# Minibinder design against a bacterial ABC-type transport auxiliary lipoprotein

An aspartate, set in a loop between an alanine and a glycine, is the landmark of this binding site. It belongs to the target, a bacterial ABC-type transport auxiliary lipoprotein component domain-containing protein, which here faces a 65-residue minibinder. All structures and effects on binding come from computation, and none is measured.

Target sequence: MKKQMMALALLGLLAGCSSAPTQLHYYSLDAEAQQPAAVVAQPQHQLVLKPVSLSGQLDRMSLVYQLEGKELHFAEYHRWAGSLDAQLDQLTLNGLSSRLPGWVVRQDGARKGPVLTISVERFQGRHDGRAVLSGRWRLLTEEGTVLRDVPFQQVRVLPADGYGTLVSELGAGWQQLLDQIAAEVRKGA

Starting binder: MSEKVEIAIRIVEAAGGFNPGFTRRRLAALNLSDAEIDELYDALRDQIDDPDEKFILDRWYDAVR

In silico complex, binder last:
């Protein structure tokens, strides 16, 4: 009886070493619905949107945290649903279209009107409980002359821990950036 | 288990994890001793299942010890 109980306990220990699989988590910045912009039959203004450019540390599926000592952690089990640049492209297209009534914001074909480029350097959590967005945006004429060249940096307090909270604050930061860009685009019109 | 470590564990549980800054700011305010940091680390390492959180916890421990 004691030997059989020890054998069952040993088998239980071996089975215990096979823990449940770690769950992969996928995050979308557009979890909140946005109204599509109305079709503009005869637009008075056009804005050309180039694909968002990401720094090399963001050219991956992992969510990013900056650790103490300038180290970066790329999350193995917390990932963007699809590529981050594609999500930002879609957010920017929809977000600027809604902020700029009477404009057509385009990503395709031959363009007329100013050209917007956005380069993202940071889009990440930080060890001190902050979400950090940084980079630069430019507004160019269709000939390539620089009209605006604006750095951006936001350091936002995370109101709780967790990757979901990080994604929420990064999304809110991007919306604030779109407010700023739209205001500058209107001034140039 | 010390009173400060019990408080620290409740802070981590209320914050929803350790991959943080919210939790780390609250923990810094407790002024844990080295022994209390060791006790907290051991308890949290055993409690946390998310490997990304564990990695961040380990890096916190290295930074404070």
């Amino acid at each position: 009886m004691k030997k059989q109980m020890m054998a069952l306990a040993l088998l239980g220990l071996l089975a215990g070493c096979s823990s449940a699989p770690t769950q992969l988590h996928y995050y979308s910045l557009d979890a909140e619905a946005q109204q599509p912009a109305a079709v503009v039959a005869q637009p008075q203004h056009q804005l050309v949107l180039k694909p968002v450019s990401l720094s090399g540390q963001l050219d991956r599926m992992s969510l990013v945290y900056q650790l103490e000592g300038k180290e970066l952690h790329f999350a193995e089990y917390h990932r963007w649903a699809g590529s981050l640049d594609a999500q930002l492209d879609q957010l920017t297209l929809n977000g600027l279209s809604s902020r700029l009534p009477g404009w057509v914001v385009r990503q395709d074909g031959a363009r007329k009107g100013p050209v917007l480029t956005i380069s993202v350097e940071r889009f990440q959590g930080r060890h001190d409980g902050r979400a950090v967005l940084s980079g630069r945006w430019r507004l160019l004429t269709e000939e390539g002359t620089v009209l605006r060249d604006v750095p951006f940096q936001q350091v936002r307090v995370l109101p709780a821990d967790g990757y979901g909270t990080l994604v929420s604050e990064l999304g809110a930061g991007w919306q604030q950036l779109l407010d700023q860009i739209a205001a500058e685009v209107r001034k140039g019109a | 288990m010390s009173e400060k470590v019990e408080i620290a564990i409740r802070i981590v549980e209320a914050a929803g994890g350790f991959n943080p800054g919210f939790t780390r700011r609250r923990l810094a305010a407790l002024n844990l001793s080295d022994a209390e940091i060791d006790e907290l680390y051991d308890a949290l390492r055993d409690q946390i299942d998310d490997p990304d959180e564990k990695f961040i916890l380990d890096r916190w421990y290295d930074a404070v010890r």

The binder's helix 2 and the loop before it meet that aspartate, Asp161, while its helix 4 lies against the target's Leu67 and His73. Every mutation is made in the binder and judged against the template, the best design so far.

## Helices 1 and 2 and the connecting loops

What does isoleucine 9 to leucine do in helix 1?

Prediction: The rank holds about steady. Neither side chain makes lasting contact with the target, and the template is unchanged.

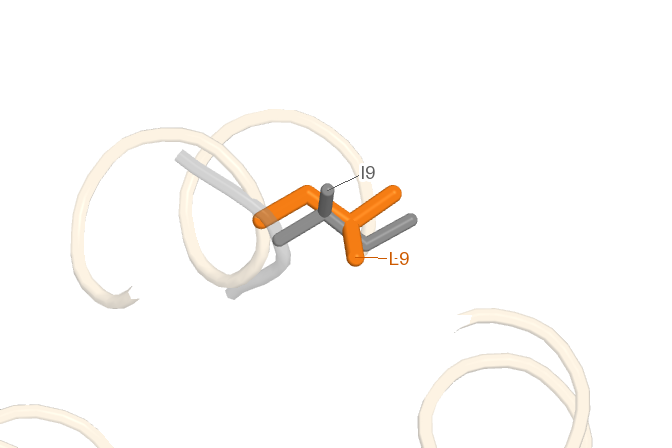
Isoleucine 9 to leucine, with the old side chain gray and the new one orange; target residues, blue in close-ups, are too distant to appear. Dashes in these pictures mark polar contacts in a single prediction; a bond that most other predictions lack is treated as absent in the text.

How does arginine 25 to methionine fare in helix 2?

Prediction: It ranks about level and is not kept. Arginine hydrogen-bonds to the target's Gly129 backbone but sits near its positive Arg130, whereas methionine only grazes its Asp128. Losing a bond and a repulsion may cancel out.

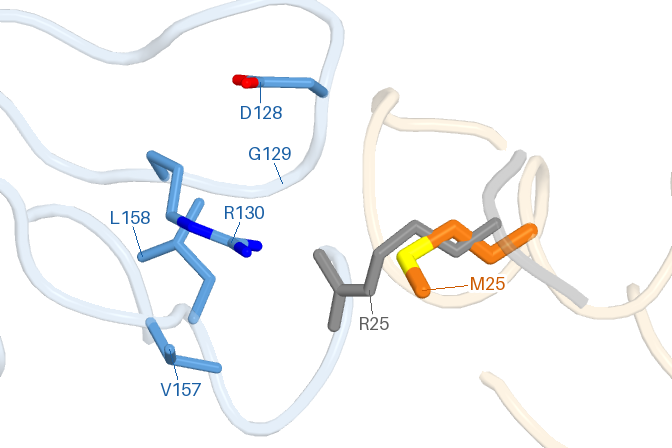
Arginine 25 to methionine, near the target's Asp128, Gly129 and Arg130.

What comes of pairing phenylalanine 22 to valine with aspartate 50 to glutamate?

Prediction: Little changes, and the template stands. Valine keeps the backbone hydrogen bond to the target's Asp161, resting on Leu158 and Ala160 instead of Pro159 and Ala160. Glutamate loses aspartate's hydrogen bond to the target's His78. The separate effects cannot be read from this pair.

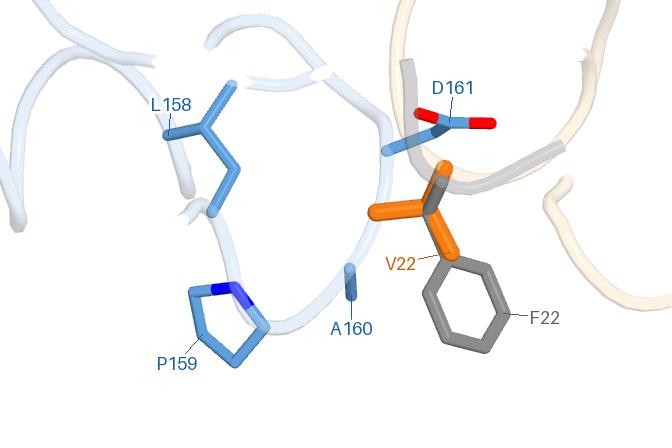
Phenylalanine 22 to valine, beside the target's Leu158 through Asp161.

## The face of helix 4

How does isoleucine 56 to phenylalanine affect the design?

Prediction: It is expected to help, and becomes the template. Isoleucine touches only the target's His73, while the ring spans Tyr65, Leu67 and His73. Covering this largely nonpolar patch probably outweighs the loss of a salt bridge from binder Arg24 to target Glu68.

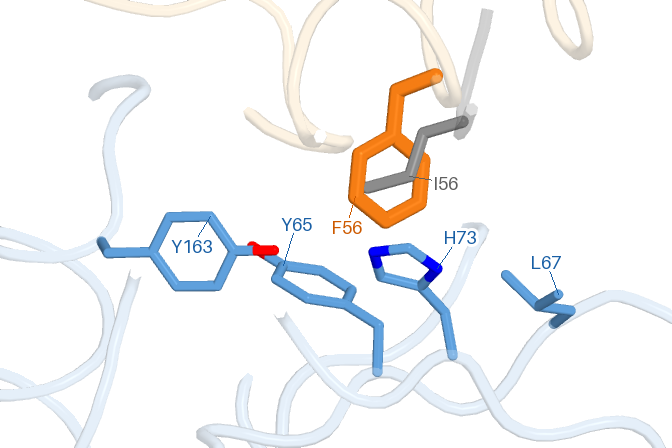
Isoleucine 56 to phenylalanine, facing the target's Tyr65, Leu67 and His73.

What follows from aspartate 52 to tyrosine?

Prediction: The design ranks far lower. Aspartate hydrogen-bonds to the target's His73 and the backbone of Glu76 and Tyr77. With tyrosine, no reliable binding arrangement emerges, perhaps because a bulky ring cannot replace a compact carboxylate.

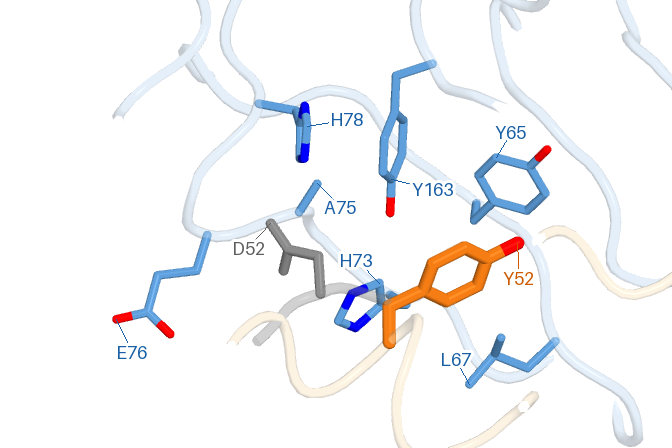
Aspartate 52 to tyrosine, among the target's His73, Ala75, Glu76 and His78.

What about phenylalanine 56 to leucine?

Prediction: This is expected to hurt badly. Leucine gives up the ring's spread over the target's Tyr65, Leu67 and His73, just brushing Leu67 and Tyr163. Hydrophobicity alone seems insufficient here.

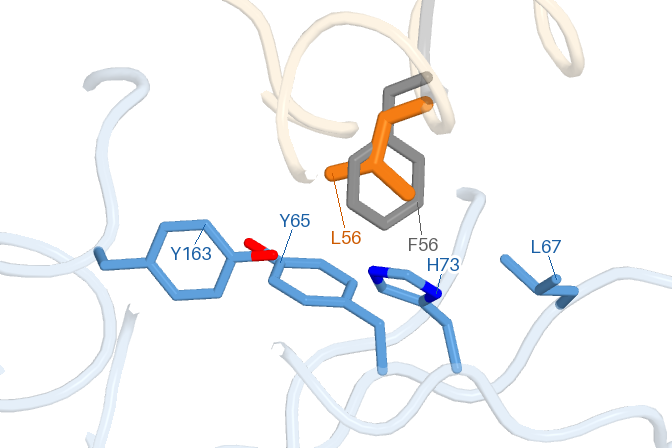
Phenylalanine 56 to leucine, near the target's Tyr65, Leu67, His73 and Tyr163.

## The Asp161 loop and the His73 strand

How does phenylalanine 22 to valine do alone?

Prediction: It ranks higher and is carried forward with Phe56. Valine retains the backbone bond to the target's Asp161 and contacts Pro159 as well as Ala160, so a compact side chain may suit this loop. The earlier, neutral pairing had both Glu50 and a different template, and either could explain the difference.

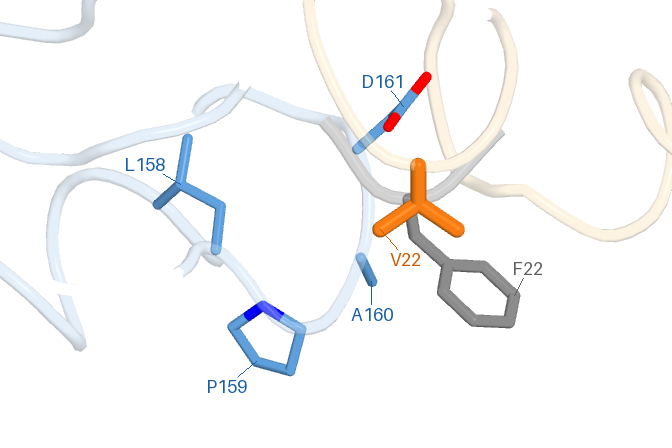
Phenylalanine 22 to valine, against the target's Pro159, Ala160 and Asp161.

What is the effect of phenylalanine 55 to valine in helix 4?

Prediction: The design ranks much the same and is not adopted. Valine leaves the target's Leu67 but still leans on His73, which may be enough.

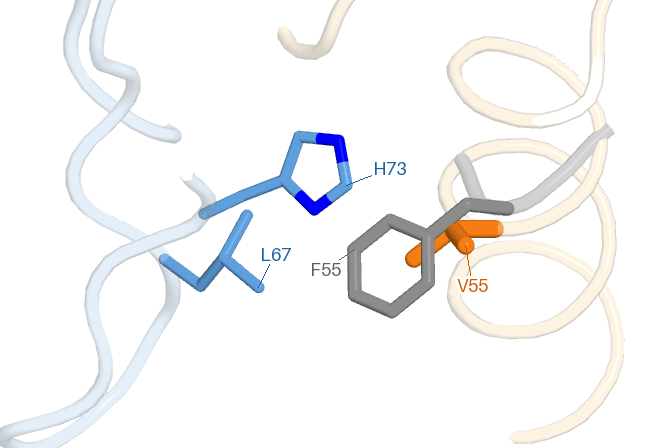
Phenylalanine 55 to valine, beside the target's Leu67 and His73.

Where does proline 20 to isoleucine, in the loop before helix 2, place the design?

Prediction: It ranks lower. Isoleucine keeps proline's contacts with the target's Tyr65 and His127 and adds others, including a backbone bond to Asp161. These gains do not explain the drop; proline's rigidity may help shape the loop.

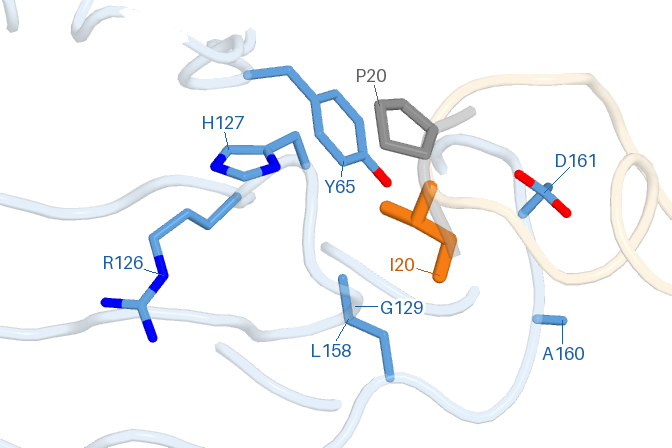
Proline 20 to isoleucine, with the target's Tyr65, His127 and Asp161.

How do aspartate 52 to glutamate and phenylalanine 55 to glutamine fare together?

Prediction: They are expected to hurt severely. The binder's placement becomes uncertain, so new contacts cannot be read. Glutamate may be too long for aspartate's bonds to the target's His73, Glu76 and Tyr77, or glutamine too polar for Leu67.

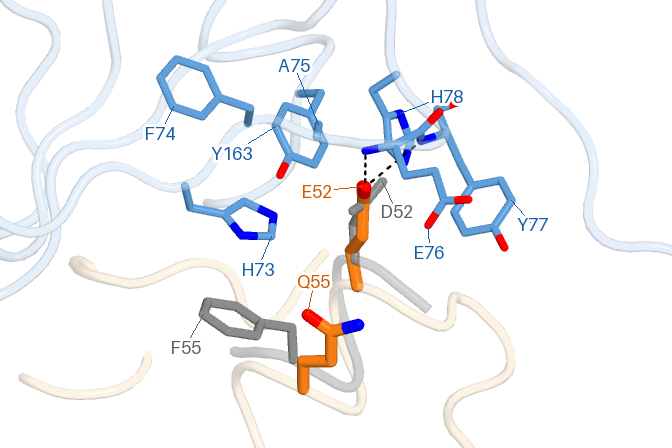
Aspartate 52 to glutamate and phenylalanine 55 to glutamine, near the target's His73 through His78.

What results from asparagine 19 to valine plus phenylalanine 55 to alanine?

Prediction: The rank falls sharply. Valine still touches the target's Tyr65 and Gly162 but lacks asparagine's hydrogen bond to the Gly162 backbone. Alanine loses hold of the target's Leu67 and His73. Either loss could be responsible.

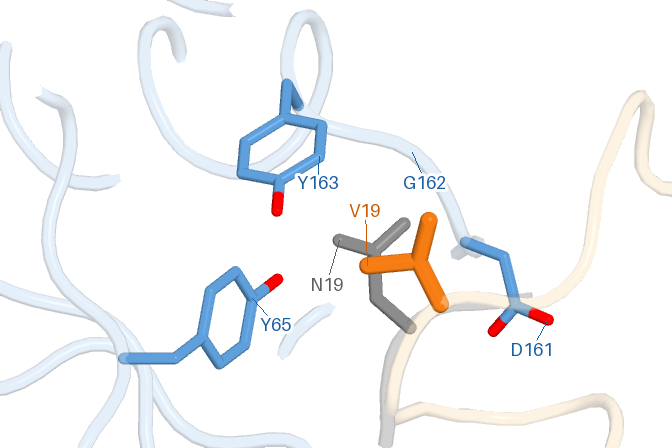
Asparagine 19 to valine, by the target's Tyr65, Gly162 and Tyr163.

And alanine 15 to glutamate with aspartate 52 to glutamine?

Prediction: This pair ranks far lower, with no dependable model of the complex. Glutamate puts negative charge where alanine skims the target's Asp161, and glutamine removes the carboxylate that bonds to its His73. Neither can be blamed alone, though every design replacing Asp52 has dropped steeply.

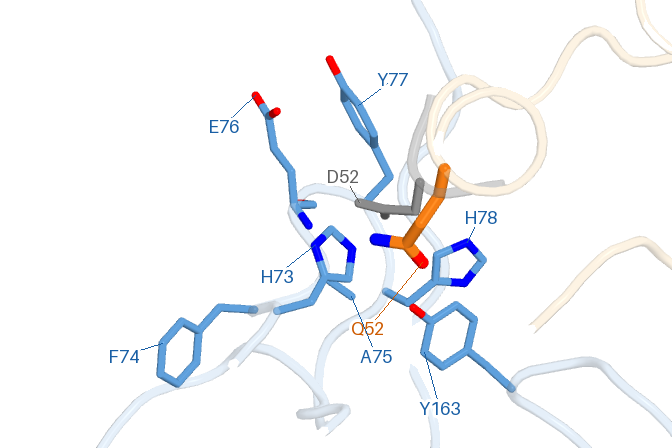
Aspartate 52 to glutamine, near the target's His73 through His78.

## Helix 4 beside Leu67 and Tyr163

What does phenylalanine 56 to valine do?

Prediction: It is expected to hurt greatly. Valine loses the target's Tyr65 and Leu67 and scarcely reaches His73. Since isoleucine and leucine also trail phenylalanine, the patch appears to favor a broad ring.

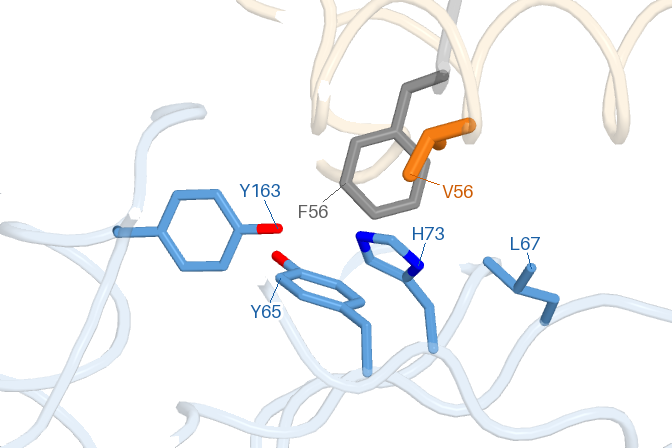
Phenylalanine 56 to valine, opposite the target's Tyr65, Leu67 and His73.

How does glutamate 53 to threonine compare with the template?

Prediction: The two rank about alike, so the template stays. Glutamate only skims the target's Tyr163 and threonine makes no stable contact, suggesting a peripheral position.

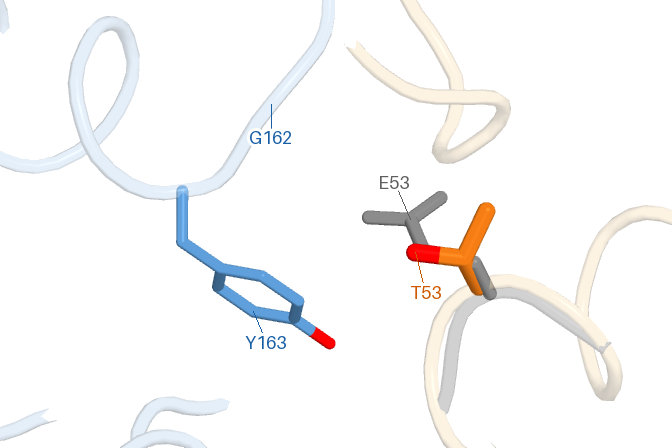
Glutamate 53 to threonine, near the target's Gly162 and Tyr163.

What happens with glutamate 53 to arginine and phenylalanine 55 to alanine?

Prediction: The design ranks much lower. Arginine just brushes the target's Gly162 and Tyr163, while alanine loses Leu67 and nearly loses His73. Alanine 55 has now appeared in two steep drops, making it a suspect, although it is never tested alone.

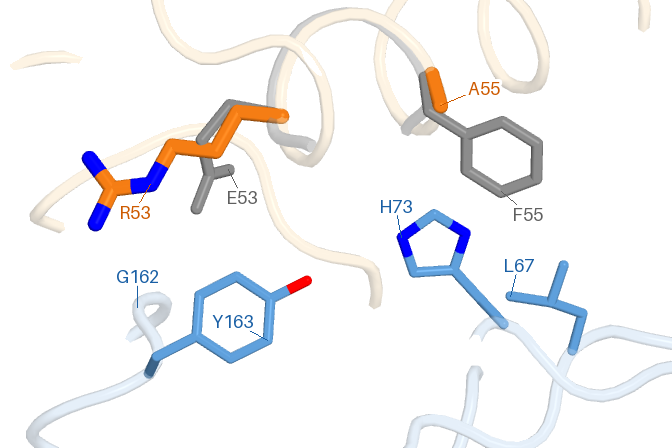
Glutamate 53 to arginine and phenylalanine 55 to alanine, with the target's Leu67, His73, Gly162 and Tyr163.

## Around Asp161 and Leu67

What is the outcome of threonine 23 to arginine in helix 2?

Prediction: It is expected to hurt substantially. Threonine hydrogen-bonds to the target's Asp161 through both backbone and side chain, and arginine trades these bonds for a salt bridge. Short, well-aligned bonds seem to matter more here than opposite charge.

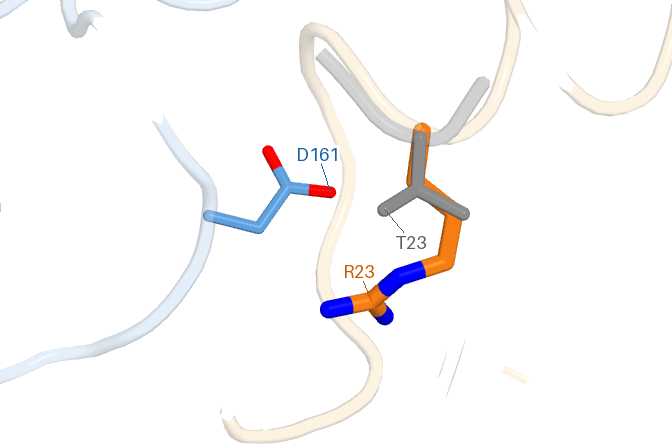
Threonine 23 to arginine, at the target's Asp161.

How does asparagine 19 to aspartate fare with arginine 59 to glutamate?

Prediction: The pair ranks far below the template. Aspartate keeps the bond to the target's Gly162 and adds one to Tyr65, but brings negative charge close to Asp161. Glutamate loses arginine's contact with the target's Leu67 and its salt bridge to Glu71. Either mutation might account for the fall.

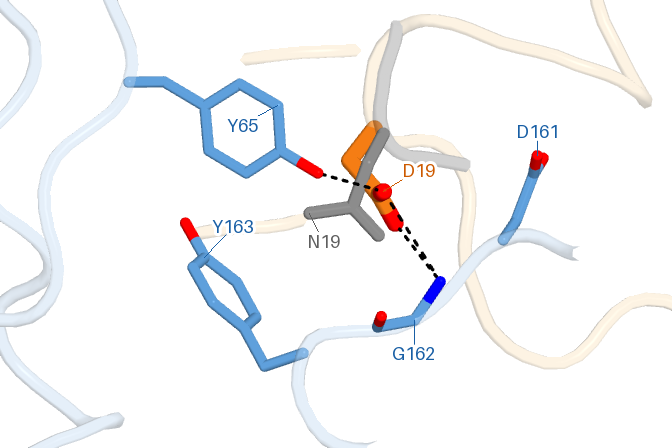
Asparagine 19 to aspartate, among the target's Tyr65, Asp161 and Gly162.

What do glycine 17 to histidine and arginine 59 to aspartate do together?

Prediction: They are expected to help, and both are kept. Histidine settles against the target's Asp161 and Gly162, which glycine hardly reaches, and binder Asn19 and Pro20 gain hydrogen bonds to target Tyr65. Aspartate forfeits the Glu71 salt bridge and only grazes Leu67. Neither mutation can take sole credit, but the bridge looks dispensable, casting suspicion on Asp19 in the previous design.

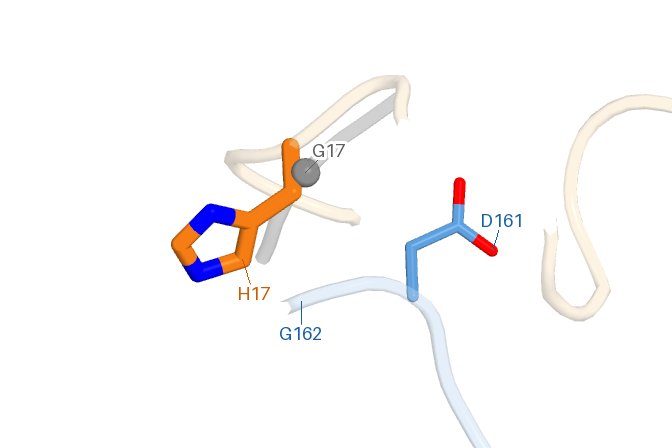
Glycine 17 to histidine, beside the target's Asp161 and Gly162.

## The whole interface

The best design carries His17, Val22, Phe56 and Asp59. It ranks far above the starting binder, and its interface is predicted with confidence.

Its sequence: MSEKVEIAIRIVEAAGHFNPGVTRRRLAALNLSDAEIDELYDALRDQIDDPDEKFFLDDWYDAVR

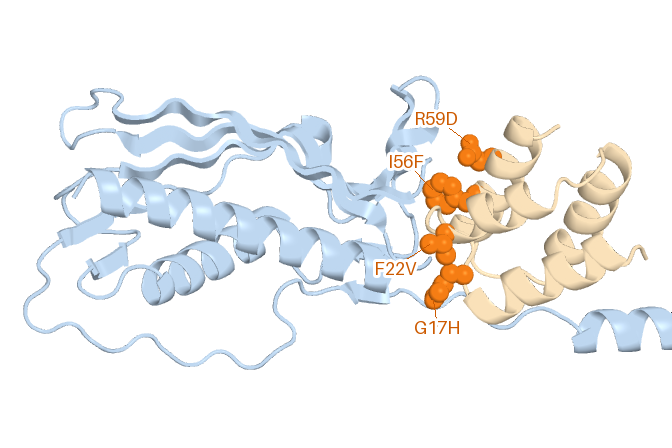
The final complex, with the target pale blue, the binder pale orange and side chains that differ from the start as orange spheres.

At the target's His73, Glu76 and Tyr77, the predictions favor a short carboxylate, the binder's Asp52. Over the target's Tyr65, Leu67 and His73, they favor an aromatic ring at binder position 56, beside a nonpolar residue of at least valine's size at 55. Around the target's Asp161 loop, they favor binder Thr23 and Asn19 for hydrogen bonds, rigid Pro20 and compact Val22, with His17 supported only alongside Asp59.

They argue against replacing Asp52, putting aliphatic side chains at 56 or arginine at 23 and, less certainly, using alanine at 55 or bringing negative charge near the target's Asp161. Binder positions 9, 25 and 53 tolerate the single mutations tried.